The chemical problem at this site is how to grip a mostly helical surface that offers few large side chains. The target, the UPF0235 protein KC474_07105 from an unclassified member of the Cyanobacteriota, presents alanines and other nonpolar residues interspersed with polar side chains and accessible backbone. A binder has to fit the nonpolar parts while replacing the water that satisfies the polar ones.

Target sequence: MIVVRSYKTGALLPVKVVPNSSQSCIDVPEAGDTALRVRVQAVPDKGQANTAVCRLLASVLAVPKQSVVVHRGQTSRQKQIWVSTLTPAQVLEALHAAIGGEGRLVLG

Starting design, a 64-residue minibinder: SRKEYQLRLALIVMKRDPKEGIERFKKAFKKQKSKEAVIRFLRRIAREHSNYRKAVEKAIKIVQ

Structure prediction before any mutation:
């Protein structure tokens, strides 16, 4: 269960980064997932993966690039991503719209 | 804004399911008072995110 929580003006989204992928995309959540898997083409170290993850999520949510930042886990594949301009409900609705599925993402 | 959010949501849906996305966009657009503001928003999205260019083109045709 992937829990999206309120934080300041926006929402915290738990993400697991899969670097060195052949494509940049978000995965359809699977049963038991606690983080959204985000695949990026960038290499696994340095700030390149963080930049790619934030850019991809900003594109998926159609929000400005600067409104999506790594809140926690700058050096970990398991990250908390802050989306400063959307509520948790809006993040969930936008992710469901992008994926076309139900029930794997919930409010915290 | 909430009105801008519904336009944004329609564009996201349009990339996956054009028919549903267009229906959502028409509903959201009917609530807008300024055609020019909607076009500026759409062009901003396409500038910021190149993968929305096709969806924005469809949406502009609806506005015009």
């Amino acid at each position: 269960m992937i829990v999206v929580r309120s934080y300041k003006t926006g929402a915290l989204l738990p993400v697991k980064v899969v670097p060195n992928s052949s494509q940049s995309c978000i995965d359809v959540p699977e049963a038991g997932d606690t983080a959204l898997r985000v695949r990026v083409q960038a290499v696994p170290d340095k700030g390149q993966a963080n930049t790619a993850v934030c850019r991809l999520l900003a594109s998926v949510l159609a929000v400005p690039k600067q409104s999506v930042v790594v809140h926690r886990g700058q050096t970990s594949r398991q990250k908390q991503i802050w989306v400063s301009t959307l509520t948790p409900a809006q993040v969930l609705e936008a992710l469901h719209a992008a994926i076309g599925g139900e029930g794997r993402l919930v409010l915290g | 804004s909430r009105k801008e959010y519904q336009l944004r949501l329609a564009l996201i849906v349009m990339k996956r399911d054009p028919k549903e996305g267009i229906e959502r966009f028409k509903k959201a657009f009917k609530k807008q008072k300024s055609k020019e503001a909607v076009i500026r928003f759409l062009r901003r999205i396409a500038r910021e995110h190149s993968n929305y260019r096709k969806a924005v083109e469809k949406a502009i045709k609806i506005v015009q």

The binder's first helix lies against the target around Leu61 to Val63 and Leu86 to Gly100, while a loop and the fourth helix meet target residues Ala58 to Val63. Each step makes one change to the running best. Nothing here is measured: all structures and outcomes are computed predictions.

## Step 1: R8W

Q: What does R8W do to the predicted strength of the complex?

A: Nothing notable, so Arg8 stays. In the binder's first helix, Arg8 hydrogen-bonds to the backbone of target Ala62 and touches Ala62 and Val63. Tryptophan keeps that bond, adds one to the Leu61 backbone and shifts toward Leu61, Leu86 and Ala94. Binder Tyr5 meanwhile loses its hold on target Leu86 and the Gln90 backbone, so gains and losses may cancel.

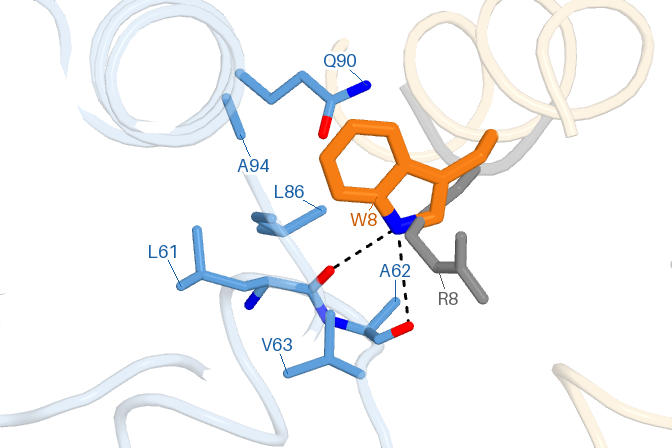
R8W beside target Leu61, Ala62, Val63 and Leu86, with the old side chain gray, the new one orange and target residues blue. Each close-up shows one of several predicted models, with close polar atoms joined by dashes; the discussion ignores those that don't recur across predictions.

## Step 2: H49Y

Q: Does H49Y weaken or strengthen binding to the target?

A: It is predicted to weaken it, and is dropped. Binder His49, in a loop, rests against target Ala58, Ser59 and Ala62 and hydrogen-bonds to the Val63 backbone. Tyrosine retains all this, bonds to the Ala58 backbone and reaches Lys65. Binder Tyr5 slips off target Leu86, but the contacts do not readily explain the decline.

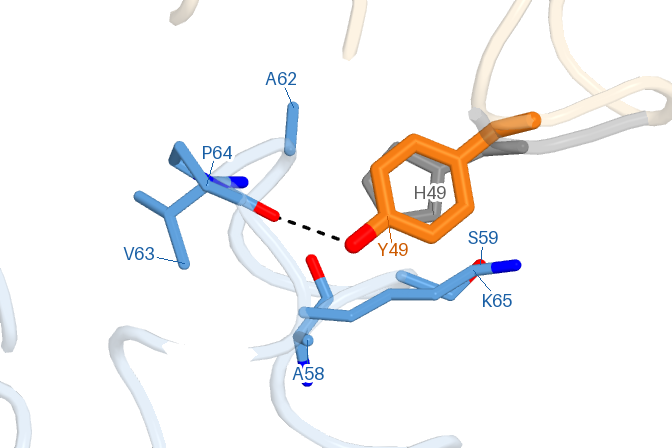
H49Y with target Ala58, Ser59, Ala62, Val63 and Lys65.

## Step 3: I12M

Q: How does I12M compare with the running best?

A: It is predicted to underperform badly, and Ile12 remains. This first-helix residue sits among target Leu61, Ala62, Ala94, Ala97 and Ala98. Methionine reaches all but Ala62, and contacts shift elsewhere. A long, flexible chain may fill this nonpolar patch less snugly than compact, branched isoleucine.

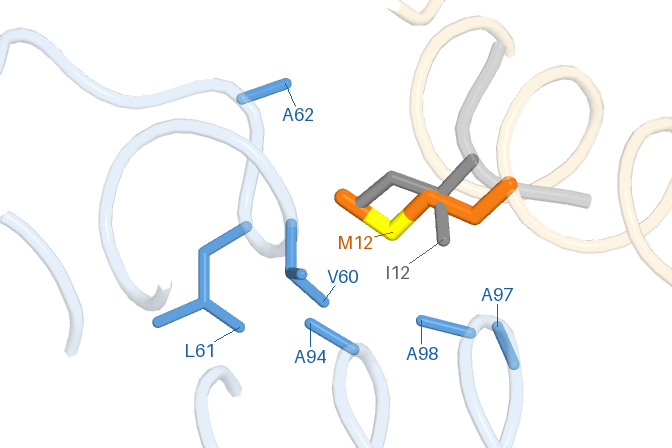
I12M among target Leu61, Ala62, Ala94, Ala97 and Ala98.

## Step 4: R8Y

Q: Is the R8Y variant a gain or a loss for binding?

A: A large predicted loss, so it is discarded. Tyrosine touches target Leu61, Ala62 and Ala94, but leaves Val63 and trades the backbone hydrogen bond at Ala62 for one at Leu61. Arginine and tryptophan both keep the Ala62 bond, which suggests that it matters.

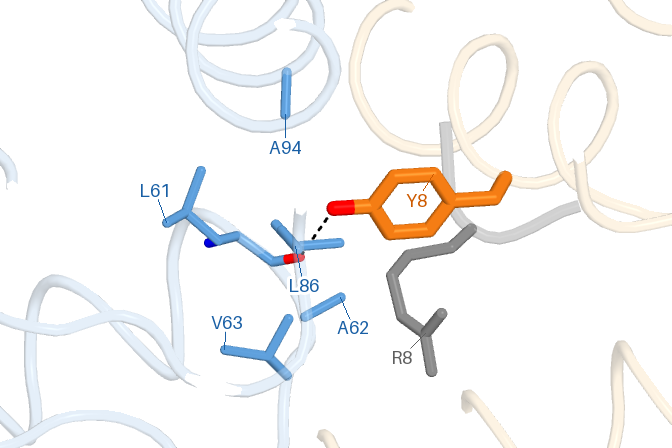
R8Y near target Leu61, Ala62, Val63 and Ala94.

## Step 5: L9P

Q: What does L9P do to the strength of the complex?

A: It weakens it greatly in the prediction, and Leu9 stays. The binder's leucine lies against target Glu93 and Ala94, whereas proline reaches only Glu93. Proline lacks the backbone NH that a helix needs and probably distorts the first helix. Consistent with that, binder Tyr5 and Ile12 also lose contacts.

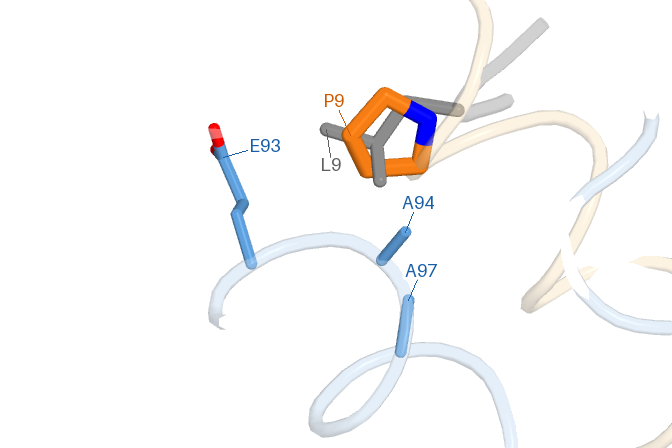
L9P opposite target Glu93, Ala94 and Ala97.

## Step 6: Y5R

Q: Does Y5R weaken or strengthen binding?

A: It is expected to weaken it, and is set aside. Binder Tyr5, early in the first helix, lies against target Leu86, Gln90 and Glu93, hydrogen-bonding to Glu93 and the Gln90 backbone. Arginine still touches Gln90 and forms a salt bridge with Glu93, but misses Leu86. The charge pair apparently cannot replace the ring's broad face.

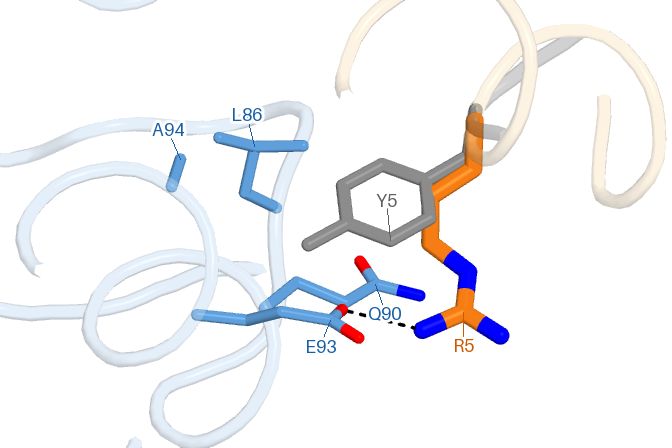
Y5R with target Leu86, Gln90 and Glu93.

## Step 7: Y52W

Q: How does Y52W fare against the running best?

A: It is predicted to outperform it, and becomes the new running best. In the binder's fourth helix, Tyr52 touches target Ala62 and hydrogen-bonds to the backbone of Ser59 and Val60. Tryptophan keeps all but the Val60 bond. Binder Arg16 moves from target Gly100 to Ala98, while binder Ile12 and Val13 lose some contact. The larger ring may cover the surface better, though the contacts alone do not account for the gain.

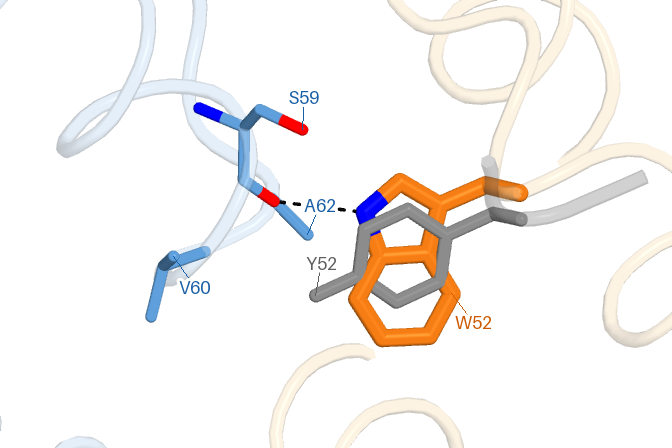
Y52W beside target Ser59, Val60 and Ala62.

## Step 8: H49N

Q: Would you call H49N a gain or a loss for binding?

A: A heavy predicted loss, so His49 stays. Asparagine preserves the hydrogen bond to the target's Val63 backbone but no longer rests on Ala58, Ser59 or Ala62. Since tyrosine also falls short, this loop position seems to need a ring of about histidine's size.

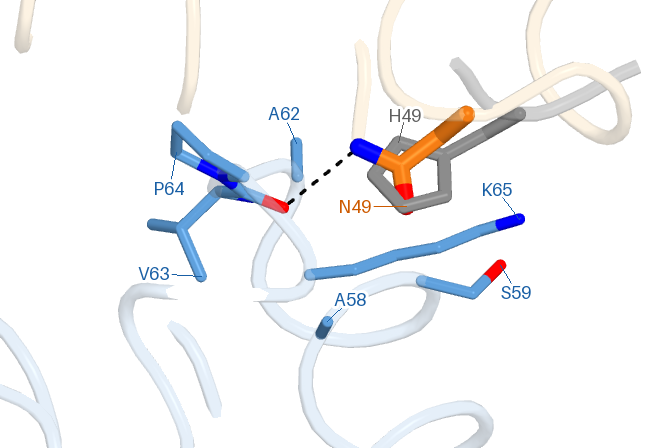
H49N near target Ala58, Ser59, Ala62 and Val63.

## Step 9: I12F

Q: What does I12F do to the strength of the complex?

A: It is predicted to weaken it sharply, and is rejected. In the running best, binder Ile12 nestles against target Leu61, Ala97 and Ala98. With phenylalanine, the binder cannot be placed reliably, so there are no new contacts to interpret. The ring may be too bulky for the space.

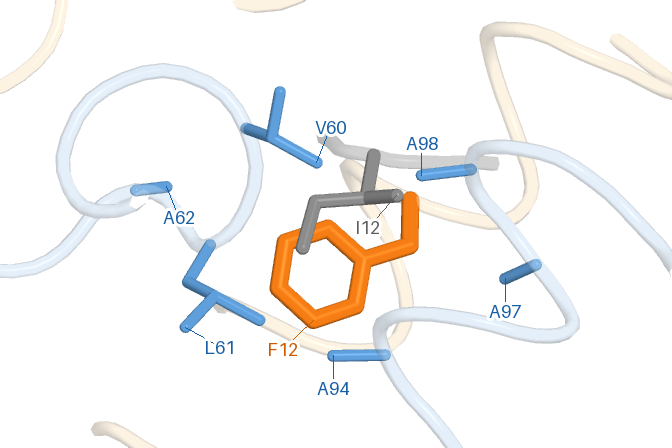
I12F with target Leu61, Ala97 and Ala98.

## Step 10: I12L

Q: Does I12L weaken or strengthen binding?

A: It weakens predicted binding severely, and Ile12 is retained. Again no dependable bound arrangement emerges to compare with isoleucine's fit against target Leu61, Ala97 and Ala98. Leucine has the same size but branches farther from the backbone. Together with methionine and phenylalanine, it suggests that shape counts here as well as nonpolar character.

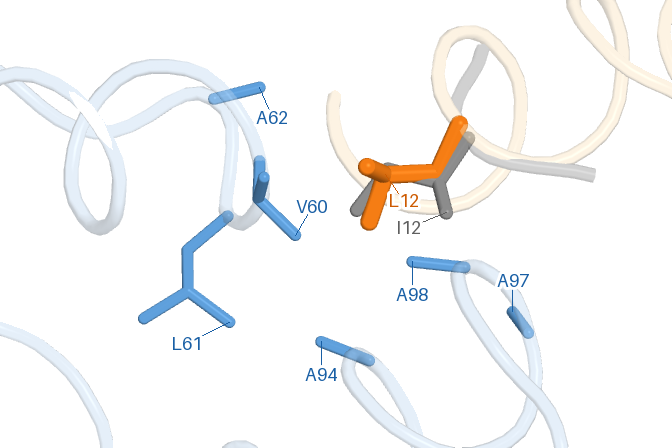
I12L with target Leu61, Ala97 and Ala98.

## Step 11: R2E

Q: How does R2E measure up to the running best?

A: It is computed to do better, and joins Y52W in the running best. Arg2, at the start of the binder's first helix, has no lasting contact with the target, while glutamate hydrogen-bonds to target Gln90. That bond may help, as may a negative charge at the helix's partially positive amino end.

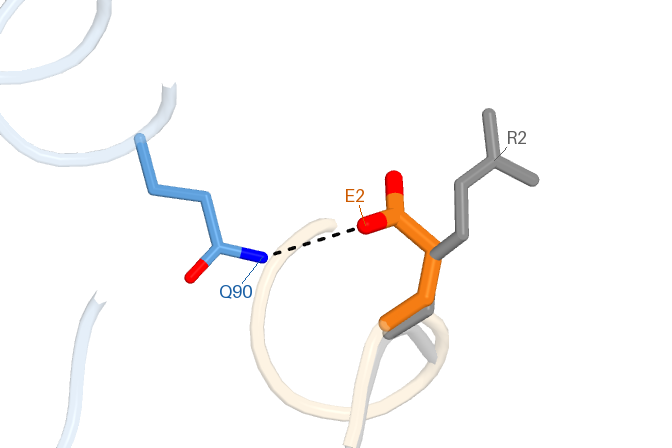
R2E beside target Gln90.

## Step 12: E4F

Q: Is E4F a gain or a loss for binding?

A: A wash, by the prediction, so Glu4 stays. Neither side chain at this first-helix position engages the target steadily. Binder Glu2 loses its bond to target Gln90 without evident cost, which cautions against crediting that bond alone for the previous step.

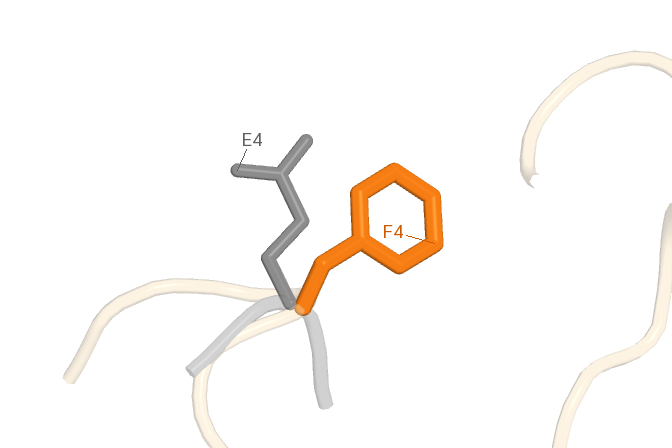
E4F, with no target residue close enough to be drawn.

## Step 13: Y5R

Q: With Trp52 and Glu2 in the binder, what does Y5R do to the complex?

A: It is predicted to weaken it greatly, and is not kept. Arginine again pairs with target Glu93 and touches Gln90, giving up tyrosine's Leu86 contact and Gln90 backbone bond. Binder Glu2 also lets go of target Gln90, and binder His49 of target Ala62. Once more, the salt bridge seems a poor trade for the ring.

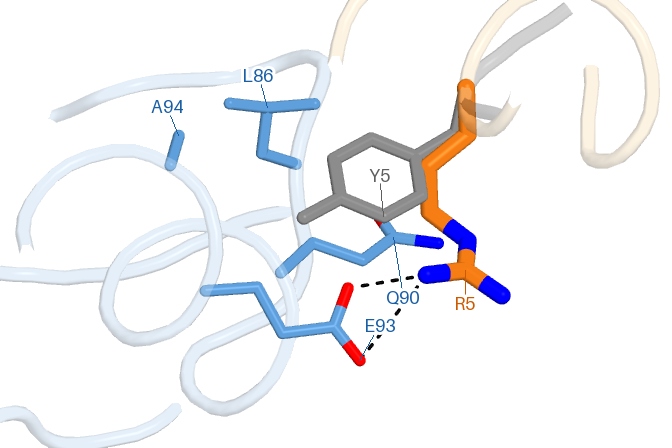
Y5R among target Leu86, Gln90, Glu93 and Ala94.

## Step 14: Y5F

Q: Does Y5F weaken or strengthen binding?

A: Neither; predicted binding is steady, and Tyr5 remains. Phenylalanine gives up tyrosine's hydrogen bonds to target Gln90 and Glu93, but lies across Leu86, Gln90, Glu93 and Ala94. The ring appears to be the essential part, with extra nonpolar contact perhaps making up for the missing hydroxyl.

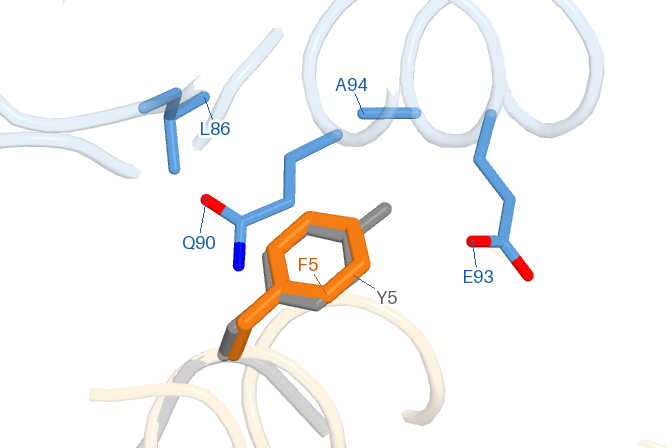
Y5F against target Leu86, Gln90, Glu93 and Ala94.

## Step 15: L9P

Q: How does L9P compare with the current running best?

A: It is expected to fall far short, and is dropped. Binder Leu9 now touches only target Glu93, yet with proline the predicted complex becomes too uncertain to read. So large an effect from so modest a contact points toward damage to the helix.

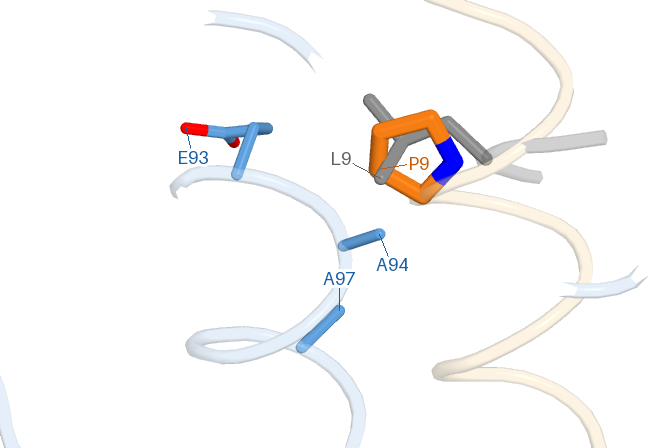
L9P near target Glu93, Ala94 and Ala97.

## Step 16: D17N

Q: Is the D17N variant a gain or a loss for binding?

A: Seemingly neither, as modelled, and Asp17 stays. In the loop after the binder's first helix, neither aspartate nor asparagine holds a contact with the target, which probably explains why removing the charge matters so little.

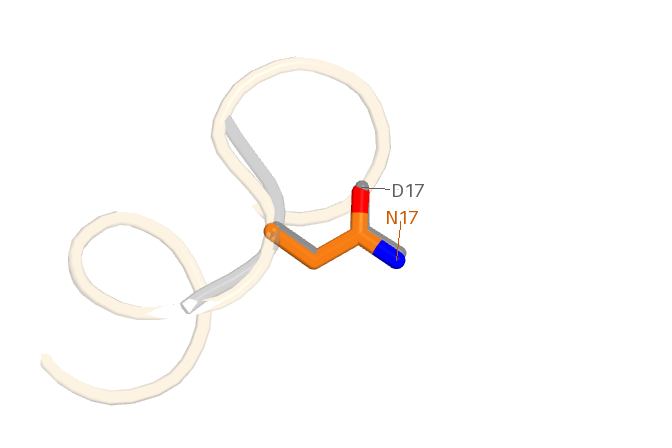
D17N, with no target residue near enough to show.

## Step 17: Y5L

Q: What does Y5L do to the strength of the complex?

A: It brings a large predicted weakening, so Tyr5 is kept. Leucine touches only target Gln90, losing Leu86 and tyrosine's hydrogen bonds. Binder Glu2 and Glu48 also lose their bonds to target Gln90 and the Lys65 backbone, respectively. Phenylalanine manages without a hydroxyl, so leucine probably lacks the ring's reach and flat surface.

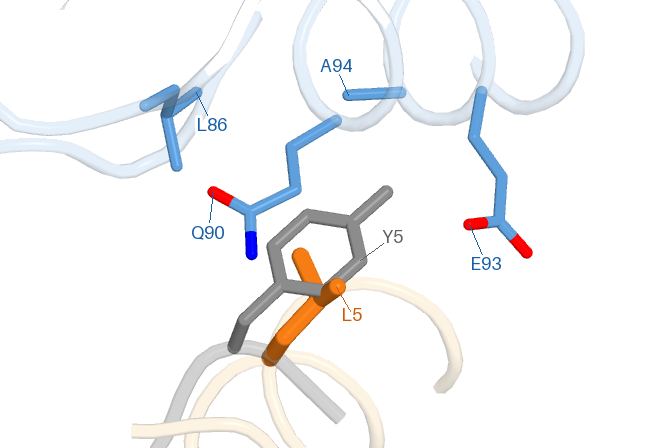
Y5L with target Leu86, Gln90 and Glu93.

## Step 18: R8K

Q: Does R8K weaken or strengthen binding?

A: It is predicted to weaken it, and Arg8 stays. Lysine still touches target Ala62 but loses Val63 and the Ala62 backbone bond, and binder Glu48 releases target Lys65. Positive charge alone appears insufficient. Like tyrosine, lysine misses the bond that arginine and tryptophan share.

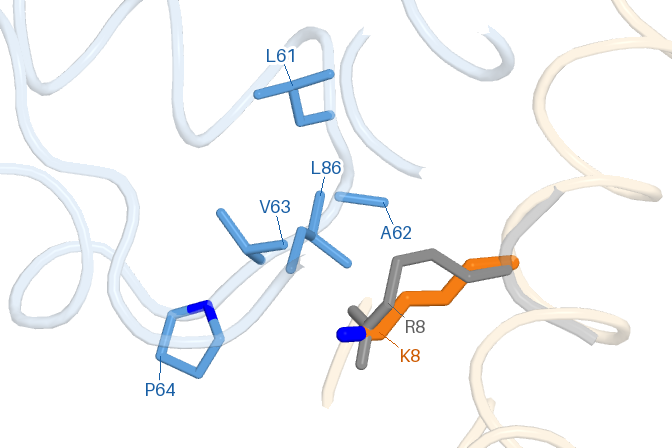
R8K beside target Leu61, Ala62 and Val63.

## What this target wants

The best design overall carries R2E/Y52W and is predicted to bind far better than the start, with a confidently modelled interface.

Final design: SEKEYQLRLALIVMKRDPKEGIERFKKAFKKQKSKEAVIRFLRRIAREHSNWRKAVEKAIKIVQ

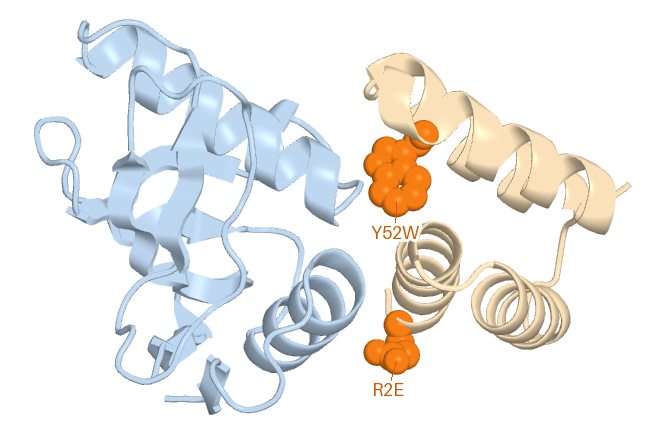
The whole final complex, with the target pale blue, the binder pale orange and the side chains that differ from the start as orange spheres.

Along the binder's first helix, the predictions favor an aromatic ring at position 5, tyrosine or phenylalanine, spanning target Leu86 and Gln90. Position 8 suits arginine or tryptophan, both of which bond to the target's Ala62 backbone. Position 12 wants isoleucine against target Leu61, Ala97 and Ala98, and position 2 prefers glutamate to arginine near target Gln90.

In the other patch, the predictions favor histidine at binder position 49, over target Ala58, Ser59 and Ala62, and tryptophan at 52, beside target Ser59 and Ala62. Binder Arg16, Glu48 and Asn51 add hydrogen bonds, though their importance is untested. Positions 4 and 17 make no steady contact and tolerate the changes tried.

The predictions argue against proline at binder position 9, arginine or leucine at 5, lysine or tyrosine at 8, and tyrosine or asparagine at 49. At 12, they warn against even a nonpolar substitute as similar as leucine.